# Mutating an antibody Fv against a bacterial acyl-CoA thioester hydrolase

This site on a bacterial acyl-CoA thioester hydrolase poses a mixed chemical problem. Lysines and arginines lie among hydrophobic side chains, small hydroxyls and accessible backbone, so an antibody has to balance charge, hydrogen bonding and packing over one surface. All the complexes here are computer models, and the binding outcomes are predictions drawn from them rather than measurements.

Target sequence: MKKHSTTLRVRYAETDQMGVVYHGNYAQYFEIGRTEWLRSMGVTYKYMEKTGIMLPVISLICNFKKSALYDDVLTVTTQLRKTPSVKIEFEYEITNQNQELICTGSTILAFINKEINKPTRCPKYILEKLEL

Starting Fv: VH: EVQLQQSGPELVQPGASVKISCKTSGYNFTGKYMHWVKQSHGKSLEWIGGIDPNDGRTSYKQSFKDKATLTVDKSSSTAYMELNSLTSEDSAVYYCATEDLDYWGQGTLVTVSA VL: DILLTQSPAILSVSPGERVSFSCRASQSVVSFLHWFQQRINGSPRLLIEYADDLASGIPSRFSGSGSGTDFTLTINSVESEDIADYYCQQNLIEPLTFGSGTKLEIK

The two are predicted to dock like this:
Amino acid sequence: MKKHSTTLRVRYAETDQMGVVYHGNYAQYFEIGRTEWLRSMGVTYKYMEKTGIMLPVISLICNFKKSALYDDVLTVTTQLRKTPSVKIEFEYEITNQNQELICTGSTILAFINKEINKPTRCPKYILEKLEL
Amino acid sequence: EVQLQQSGPELVQPGASVKISCKTSGYNFTGKYMHWVKQSHGKSLEWIGGIDPNDGRTSYKQSFKDKATLTVDKSSSTAYMELNSLTSEDSAVYYCATEDLDYWGQGTLVTVSA
Amino acid sequence: DILLTQSPAILSVSPGERVSFSCRASQSVVSFLHWFQQRINGSPRLLIEYADDLASGIPSRFSGSGSGTDFTLTINSVESEDIADYYCQQNLIEPLTFGSGTKLEIK
């Protein structure tokens, strides 16, 4: 299954009073990872939403290993767990500039038809781009 | 017409292994996740795990991680489950089912004799 | 793991009566709750998916409702062919889990 890596630099506003990245920001780093993963496949959230498909997160797991600090360069590596159906499931691995493991996690998102507010299958155009 | 044909009943001794097959037809085998489910006599259904036939990735319920091994053969559109180190607690009917649990095999009875 | 609690364990009704099956989840499954029928010696049969969507080929006397943690399967007018065990099942989060089942008996 295709992996995609993207980098980000930790900003001062993302750190808490203890001088480390506030744990809630790791979910946003995961979002960056999956958004860039989709973009690398030629898919954007904006286009999906324009065609009436929403992709809300329905489950999030974070496993914290080591704190990230202001000005660290983090690499978010994103991979699919399995072929999408009504759900799309991502796994994440975040490492710092020294290749130390910072955080792992996963998200489950559901494809929702916006007009009827019901689960729907992954759009065919996305499934076609995943075919090897 | 979608069909899942499972291998026949197994009578086995404690400590042995068994491999159950689930031959599929009537749909794109690699396009759908495959689930395996256990049902002990008179009891509810218990999910064992599943496999993505596209790349062979598996997921298992924790209690089955050291008990069951799921594999696929893309060329024959067949899924397999191997159960090892059998005990009387493994005596059950085992089902394969498609991703949405909308198509099920007929079930395979495994009986572990004392 | 998400525990699904079904009640009652046994329902005994007369033909033509309305019957309801209850399923409660230990945490929200949103609408990822499905209902199955299993007749004696049969494989499970999908009845309702996503809480309230009738599966293909299922008679309209079956319906589902609920969201979050509380779900109901209803048979509007029970027929003799409905004698079976009924299970709820969630597929929001692995491991997939099933309820303990409710047996429907016809008097």

Numbering is sequential along each chain, not by an antibody scheme. Antibody residues carry a VH or VL label. Each mutant is compared with the baseline, the best design up to that point.

## VH G31R + VL I93F

VH G31 in CDR-H1 has no consistent target contact, and VL I93 in CDR-L3 only grazes target S59. The double mutant is predicted to bind more tightly and becomes the baseline.

VH R31 forms a salt bridge with target E131, although it also sits near the positive K124. VL F93 packs against target S59 and I108. Both positions gain contacts, but the benefit cannot be assigned to either mutation alone.

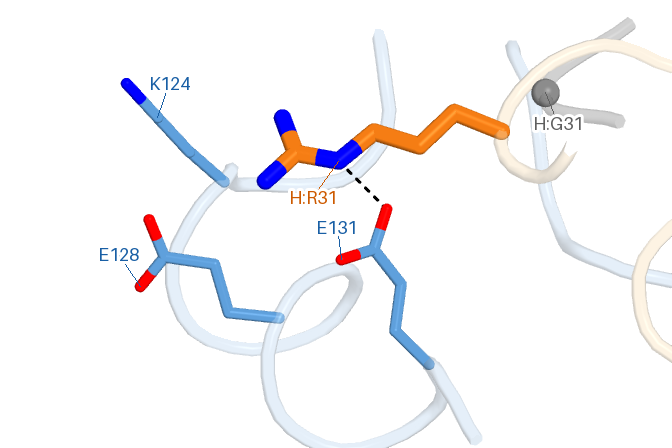
VH G31R with target K124, E128 and E131, showing the old side chain in gray, the new one in orange and target residues in blue. The close-ups each come from a single predicted structure, whose polar contacts are dashed; a bond that most other predictions lack is treated as absent in the text.

## VL N91M

VL N91 in CDR-L3 makes a backbone hydrogen bond to target K87. Predicted binding is weaker with methionine, so asparagine stays.

The mutant has no reliable modeled pose. Methionine keeps the same backbone atoms, so perhaps the longer side chain disturbs the loop that positions them.

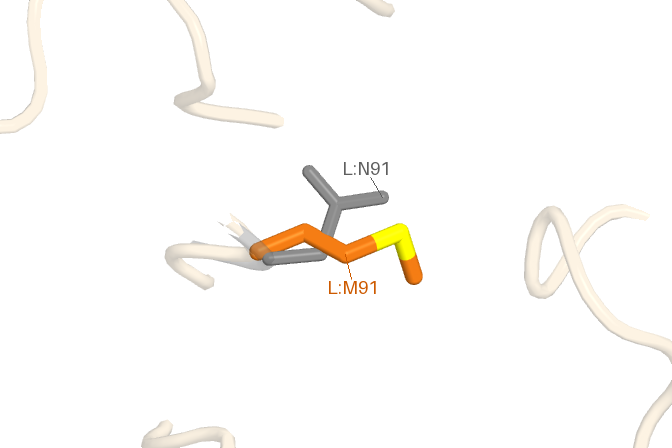
VL N91M, with no target residue close enough to be drawn.

## VH R57Q

VH R57 in CDR-H2 hydrogen-bonds to the backbone of target L80. The glutamine mutant is predicted to bind more tightly and is carried forward.

VH Q57 merely brushes target M1 and R81, so new contacts do not explain the gain. Removing a positive charge near target R81 may be worth more than the lost hydrogen bond.

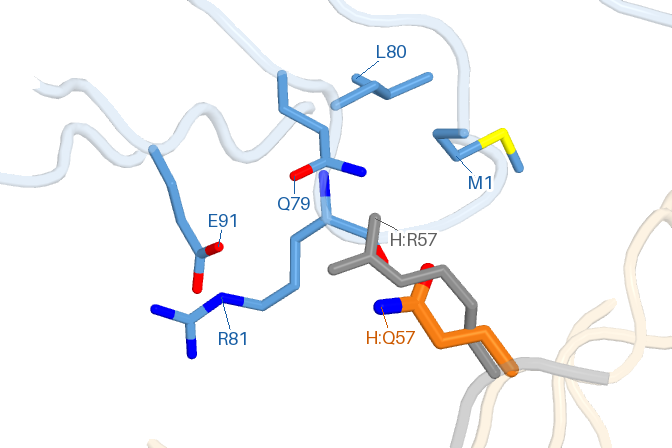
VH R57Q with target M1, Q79, L80, R81 and E91.

## VH D52L

VH D52 in CDR-H2 rests against target K82 and T83, hydrogen-bonding to both the side chain and backbone of T83. With leucine, the Fv is predicted to bind far more weakly, and the baseline stands.

No dependable pose emerges. Leucine is similar in size to aspartate, but its side chain cannot accept hydrogen bonds, which probably leaves the polar groups of target T83 unsatisfied.

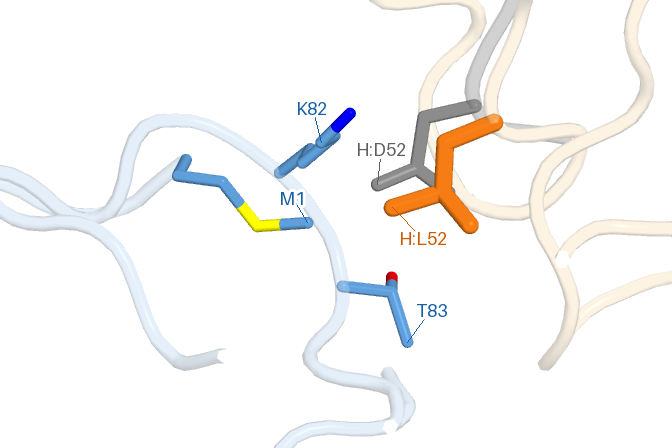
VH D52L laid onto the earlier design's pose, with target M1, K82 and T83.

## VH E99D

VH E99 in CDR-H3 forms a salt bridge with target K82, and both packs against and hydrogen-bonds to target S85. Tighter binding is predicted for aspartate, which joins the baseline.

The shorter acid pairs with target R121 instead. VH D100 also gains packing against that arginine, while VH D52 loses its packing on target K82. Dropping a methylene seems to move the charge toward a better partner.

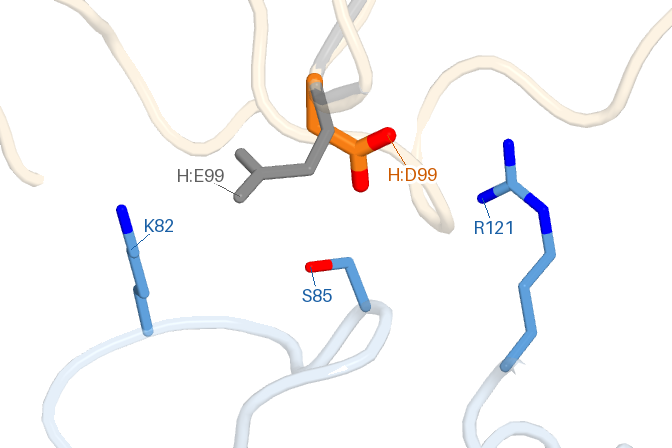
VH E99D with target K82, S85 and R121.

## VH K32R

VH K32 in CDR-H1 lies close to target R121, a like charge. This mutant is predicted to bind more tightly, so it is the new baseline.

VH R32 keeps the charge but now packs against target R121. Flat guanidinium groups can stack despite their repulsion, which may help here. The contacts are an incomplete explanation, though: VH R31 loses packing on target E131, and target R121 loses its packing with VH D100 and a salt bridge with VH D102.

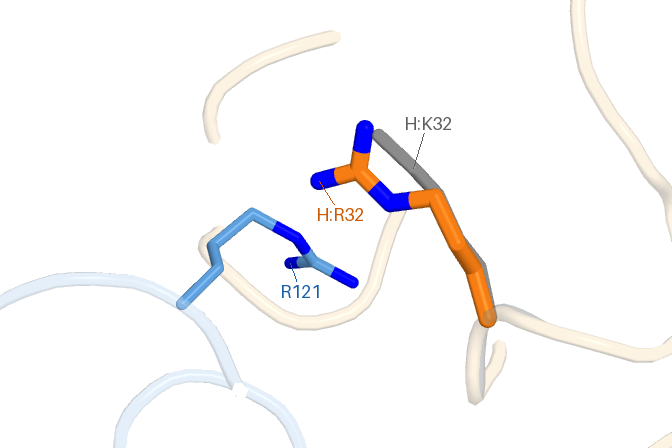
VH K32R with target R121.

## VH D99Y

VH D99 sits against target S85 and forms a salt bridge with target R121. Tyrosine is predicted to bind much more weakly, and aspartate is retained.

VH Y99 still touches target S85, but the salt bridge is gone, as is a hydrogen bond from VH T30 to target E131. Since glutamate also did less well, this position appears to suit a short acid that can pair with target R121.

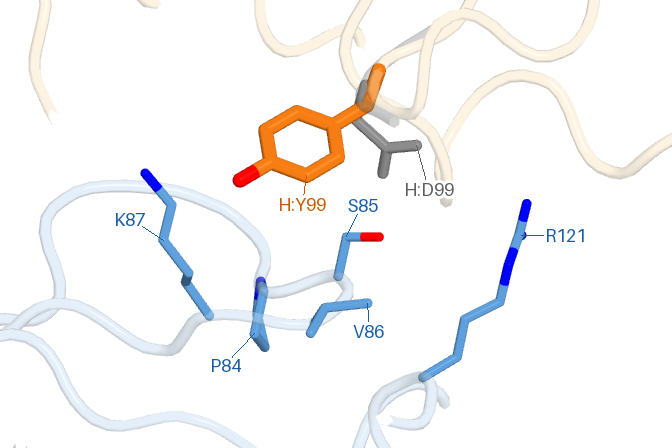
VH D99Y with target P84, S85, V86, K87 and R121.

## VH D55F

VH D55 in CDR-H2 hydrogen-bonds to the backbone of target M1. The prediction for phenylalanine is weaker binding, so it is not adopted.

The ring packs against target M1 and T83. Elsewhere, VH R31 and Q57 gain packing and VL D52 gains a salt bridge with target K118, while VH N54 loses packing on target L132. The additions apparently fail to repay the lost interactions.

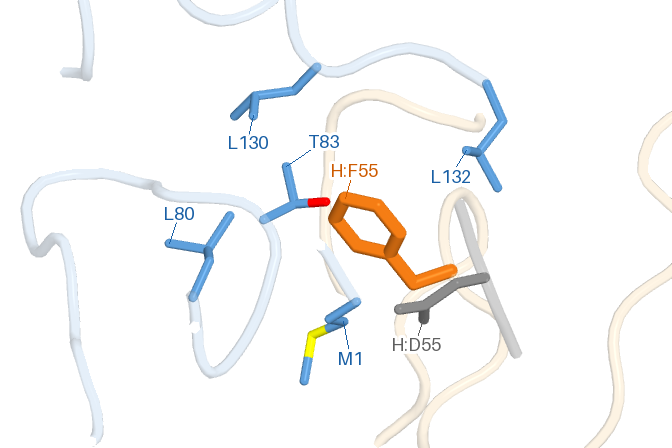
VH D55F with target M1, L80, T83, L130 and L132.

## VH Q57T + VL Y50M

VH Q57 lightly touches target M1 and R81, while VL Y50 in CDR-L2 packs against target V86 and P119. Predicted binding is about the same, and neither mutation is kept.

VH T57 makes the same glancing contacts, and VL M50 holds target P119 but not V86. Both positions may be tolerant, although opposing effects could also cancel.

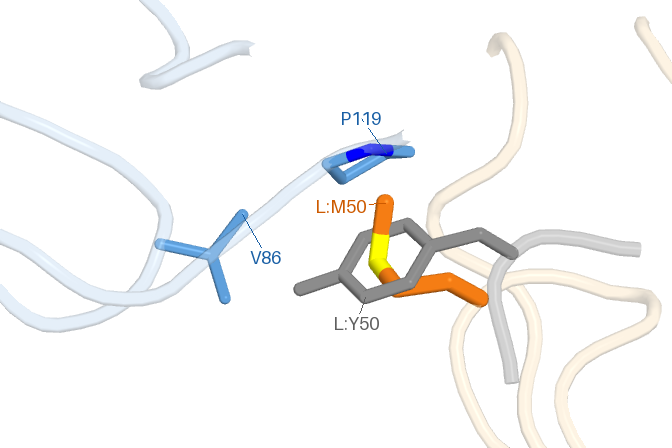
VL Y50M with target V86 and P119.

## VH D100F

VH D100 in CDR-H3 has a hydrogen bond to target S85 and a salt bridge with target R121. The mutant is predicted to bind far more weakly, leaving the baseline as it is.

Its placement on the target is uncertain. Phenylalanine can make neither polar interaction, and its bulk may also crowd the loop.

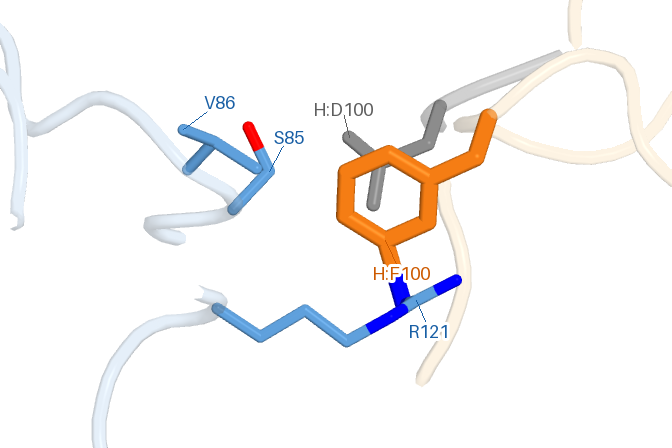
VH D100F with target S85, V86 and R121.

## VH D100E

The starting point is again VH D100, bonded to target S85 and R121. Glutamate is predicted to bind more tightly and enters the baseline.

VH E100 keeps the hydrogen bond to target S85, adds one to the V86 backbone and packs against both residues. It gives up the salt bridge with target R121, a residue that VH D99 still pairs with. The extra methylene probably lets this carboxylate fit the target loop more closely.

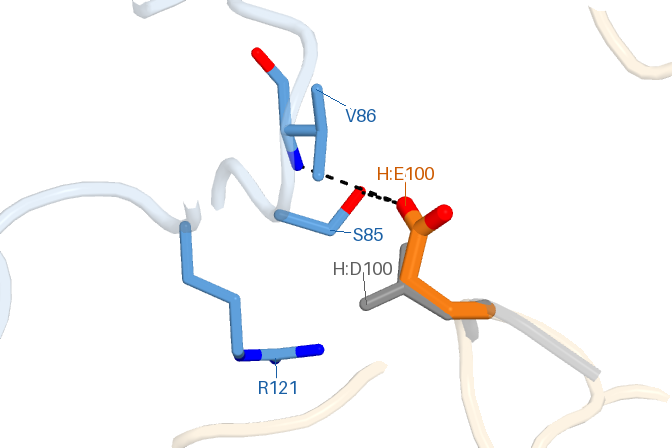
VH D100E with target S85, V86 and R121.

## VH E100H

VH E100 packs against and hydrogen-bonds to target S85 and V86. Much weaker binding is predicted with histidine, so glutamate remains.

VH H100 touches target V86 and R121 and hydrogen-bonds to the arginine, but loses the bonds to S85 and V86. VL F32 gains packing on target V86, while VH D99 loses it on S85. Both rings tried here fare much worse than the acids, suggesting that a carboxylate matters more than polarity alone.

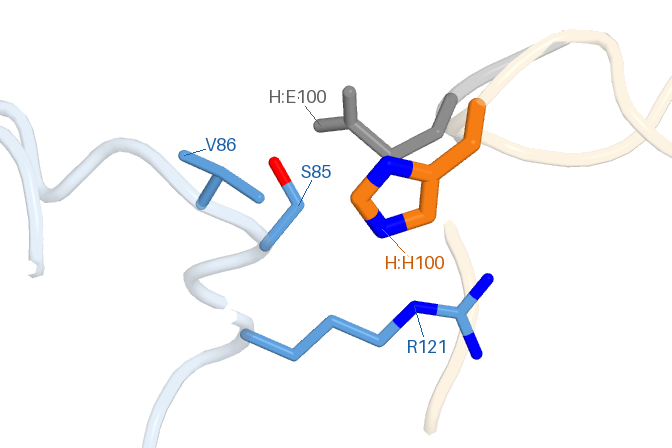
VH E100H with target S85, V86 and R121.

## VH Y33T

VH Y33 in CDR-H1 packs against target K82. The threonine mutant is predicted to bind more weakly and is set aside.

VH T33 scarcely reaches target K82 and T83. A lysine's hydrocarbon stem is a good surface for an aromatic ring, and threonine is probably too short to cover it.

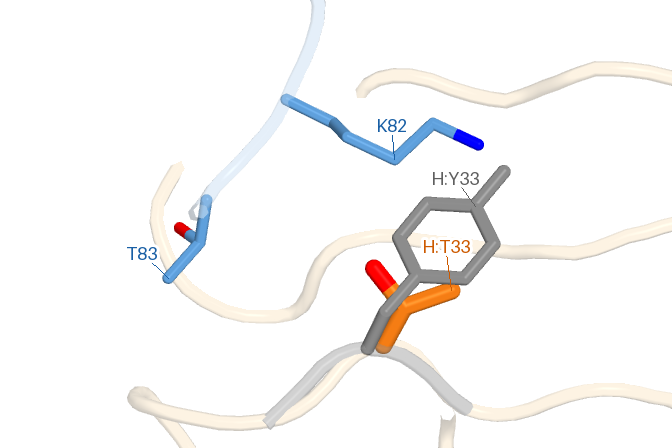
VH Y33T with target K82 and T83.

## VH N54L + VL D53Y

VH N54 in CDR-H2 hydrogen-bonds to the backbone of target L130 and L132 and packs against L132. VL D53 in CDR-L2 forms a salt bridge with target K118. Predicted binding is essentially unchanged, so the baseline keeps both original residues.

VH L54 packs against target M1, L130 and E131, and VL Y53 lies against target K118. Packing may compensate for the lost polar bonds, but the separate effects are unknown.

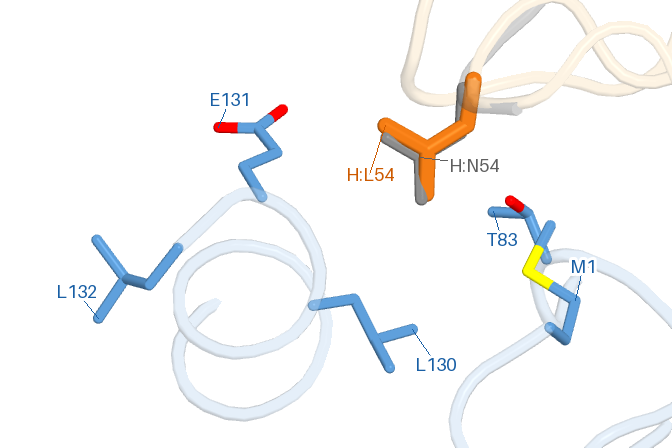
VH N54L with target M1, T83, L130, E131 and L132.

## The resulting Fv

The best design overall carries VH G31R + K32R + R57Q + E99D + D100E and VL I93F. It is predicted to bind far more tightly than the starting Fv, with a confidently modeled interface.

Final Fv: VH: EVQLQQSGPELVQPGASVKISCKTSGYNFTRRYMHWVKQSHGKSLEWIGGIDPNDGQTSYKQSFKDKATLTVDKSSSTAYMELNSLTSEDSAVYYCATDELDYWGQGTLVTVSA VL: DILLTQSPAILSVSPGERVSFSCRASQSVVSFLHWFQQRINGSPRLLIEYADDLASGIPSRFSGSGSGTDFTLTINSVESEDIADYYCQQNLFEPLTFGSGTKLEIK

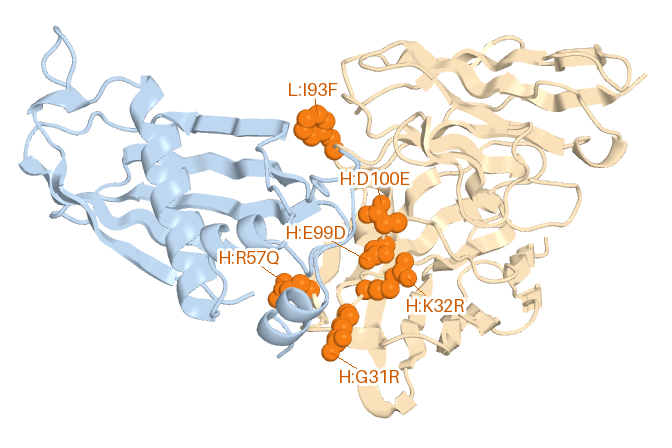
The whole final complex, with the target in pale blue, the Fv in pale orange and side chains that differ from the start as orange spheres.

## What this target wants

The predictions favor well-placed acids along target T83 to V86 and R121: aspartate at VH 52 for T83, aspartate at VH 99 for R121, and glutamate at VH 100 for S85 and the V86 backbone. Length matters, with the shorter acid preferred at VH 99 and the longer at VH 100.

Around that core, they favor tyrosine at VH 33 against target K82, aspartate at VH 55, asparagine at VL 91, arginine over lysine at VH 32 and glutamine over arginine at VH 57. VH R31, facing target E131, and VL F93, on target S59 and I108, are supported only as a pair.

The main thing to avoid is replacing the core acids with hydrophobic or aromatic side chains. Even when such a residue finds new contacts, as VH H100 does, it is predicted to bind far more weakly than the acid it replaces.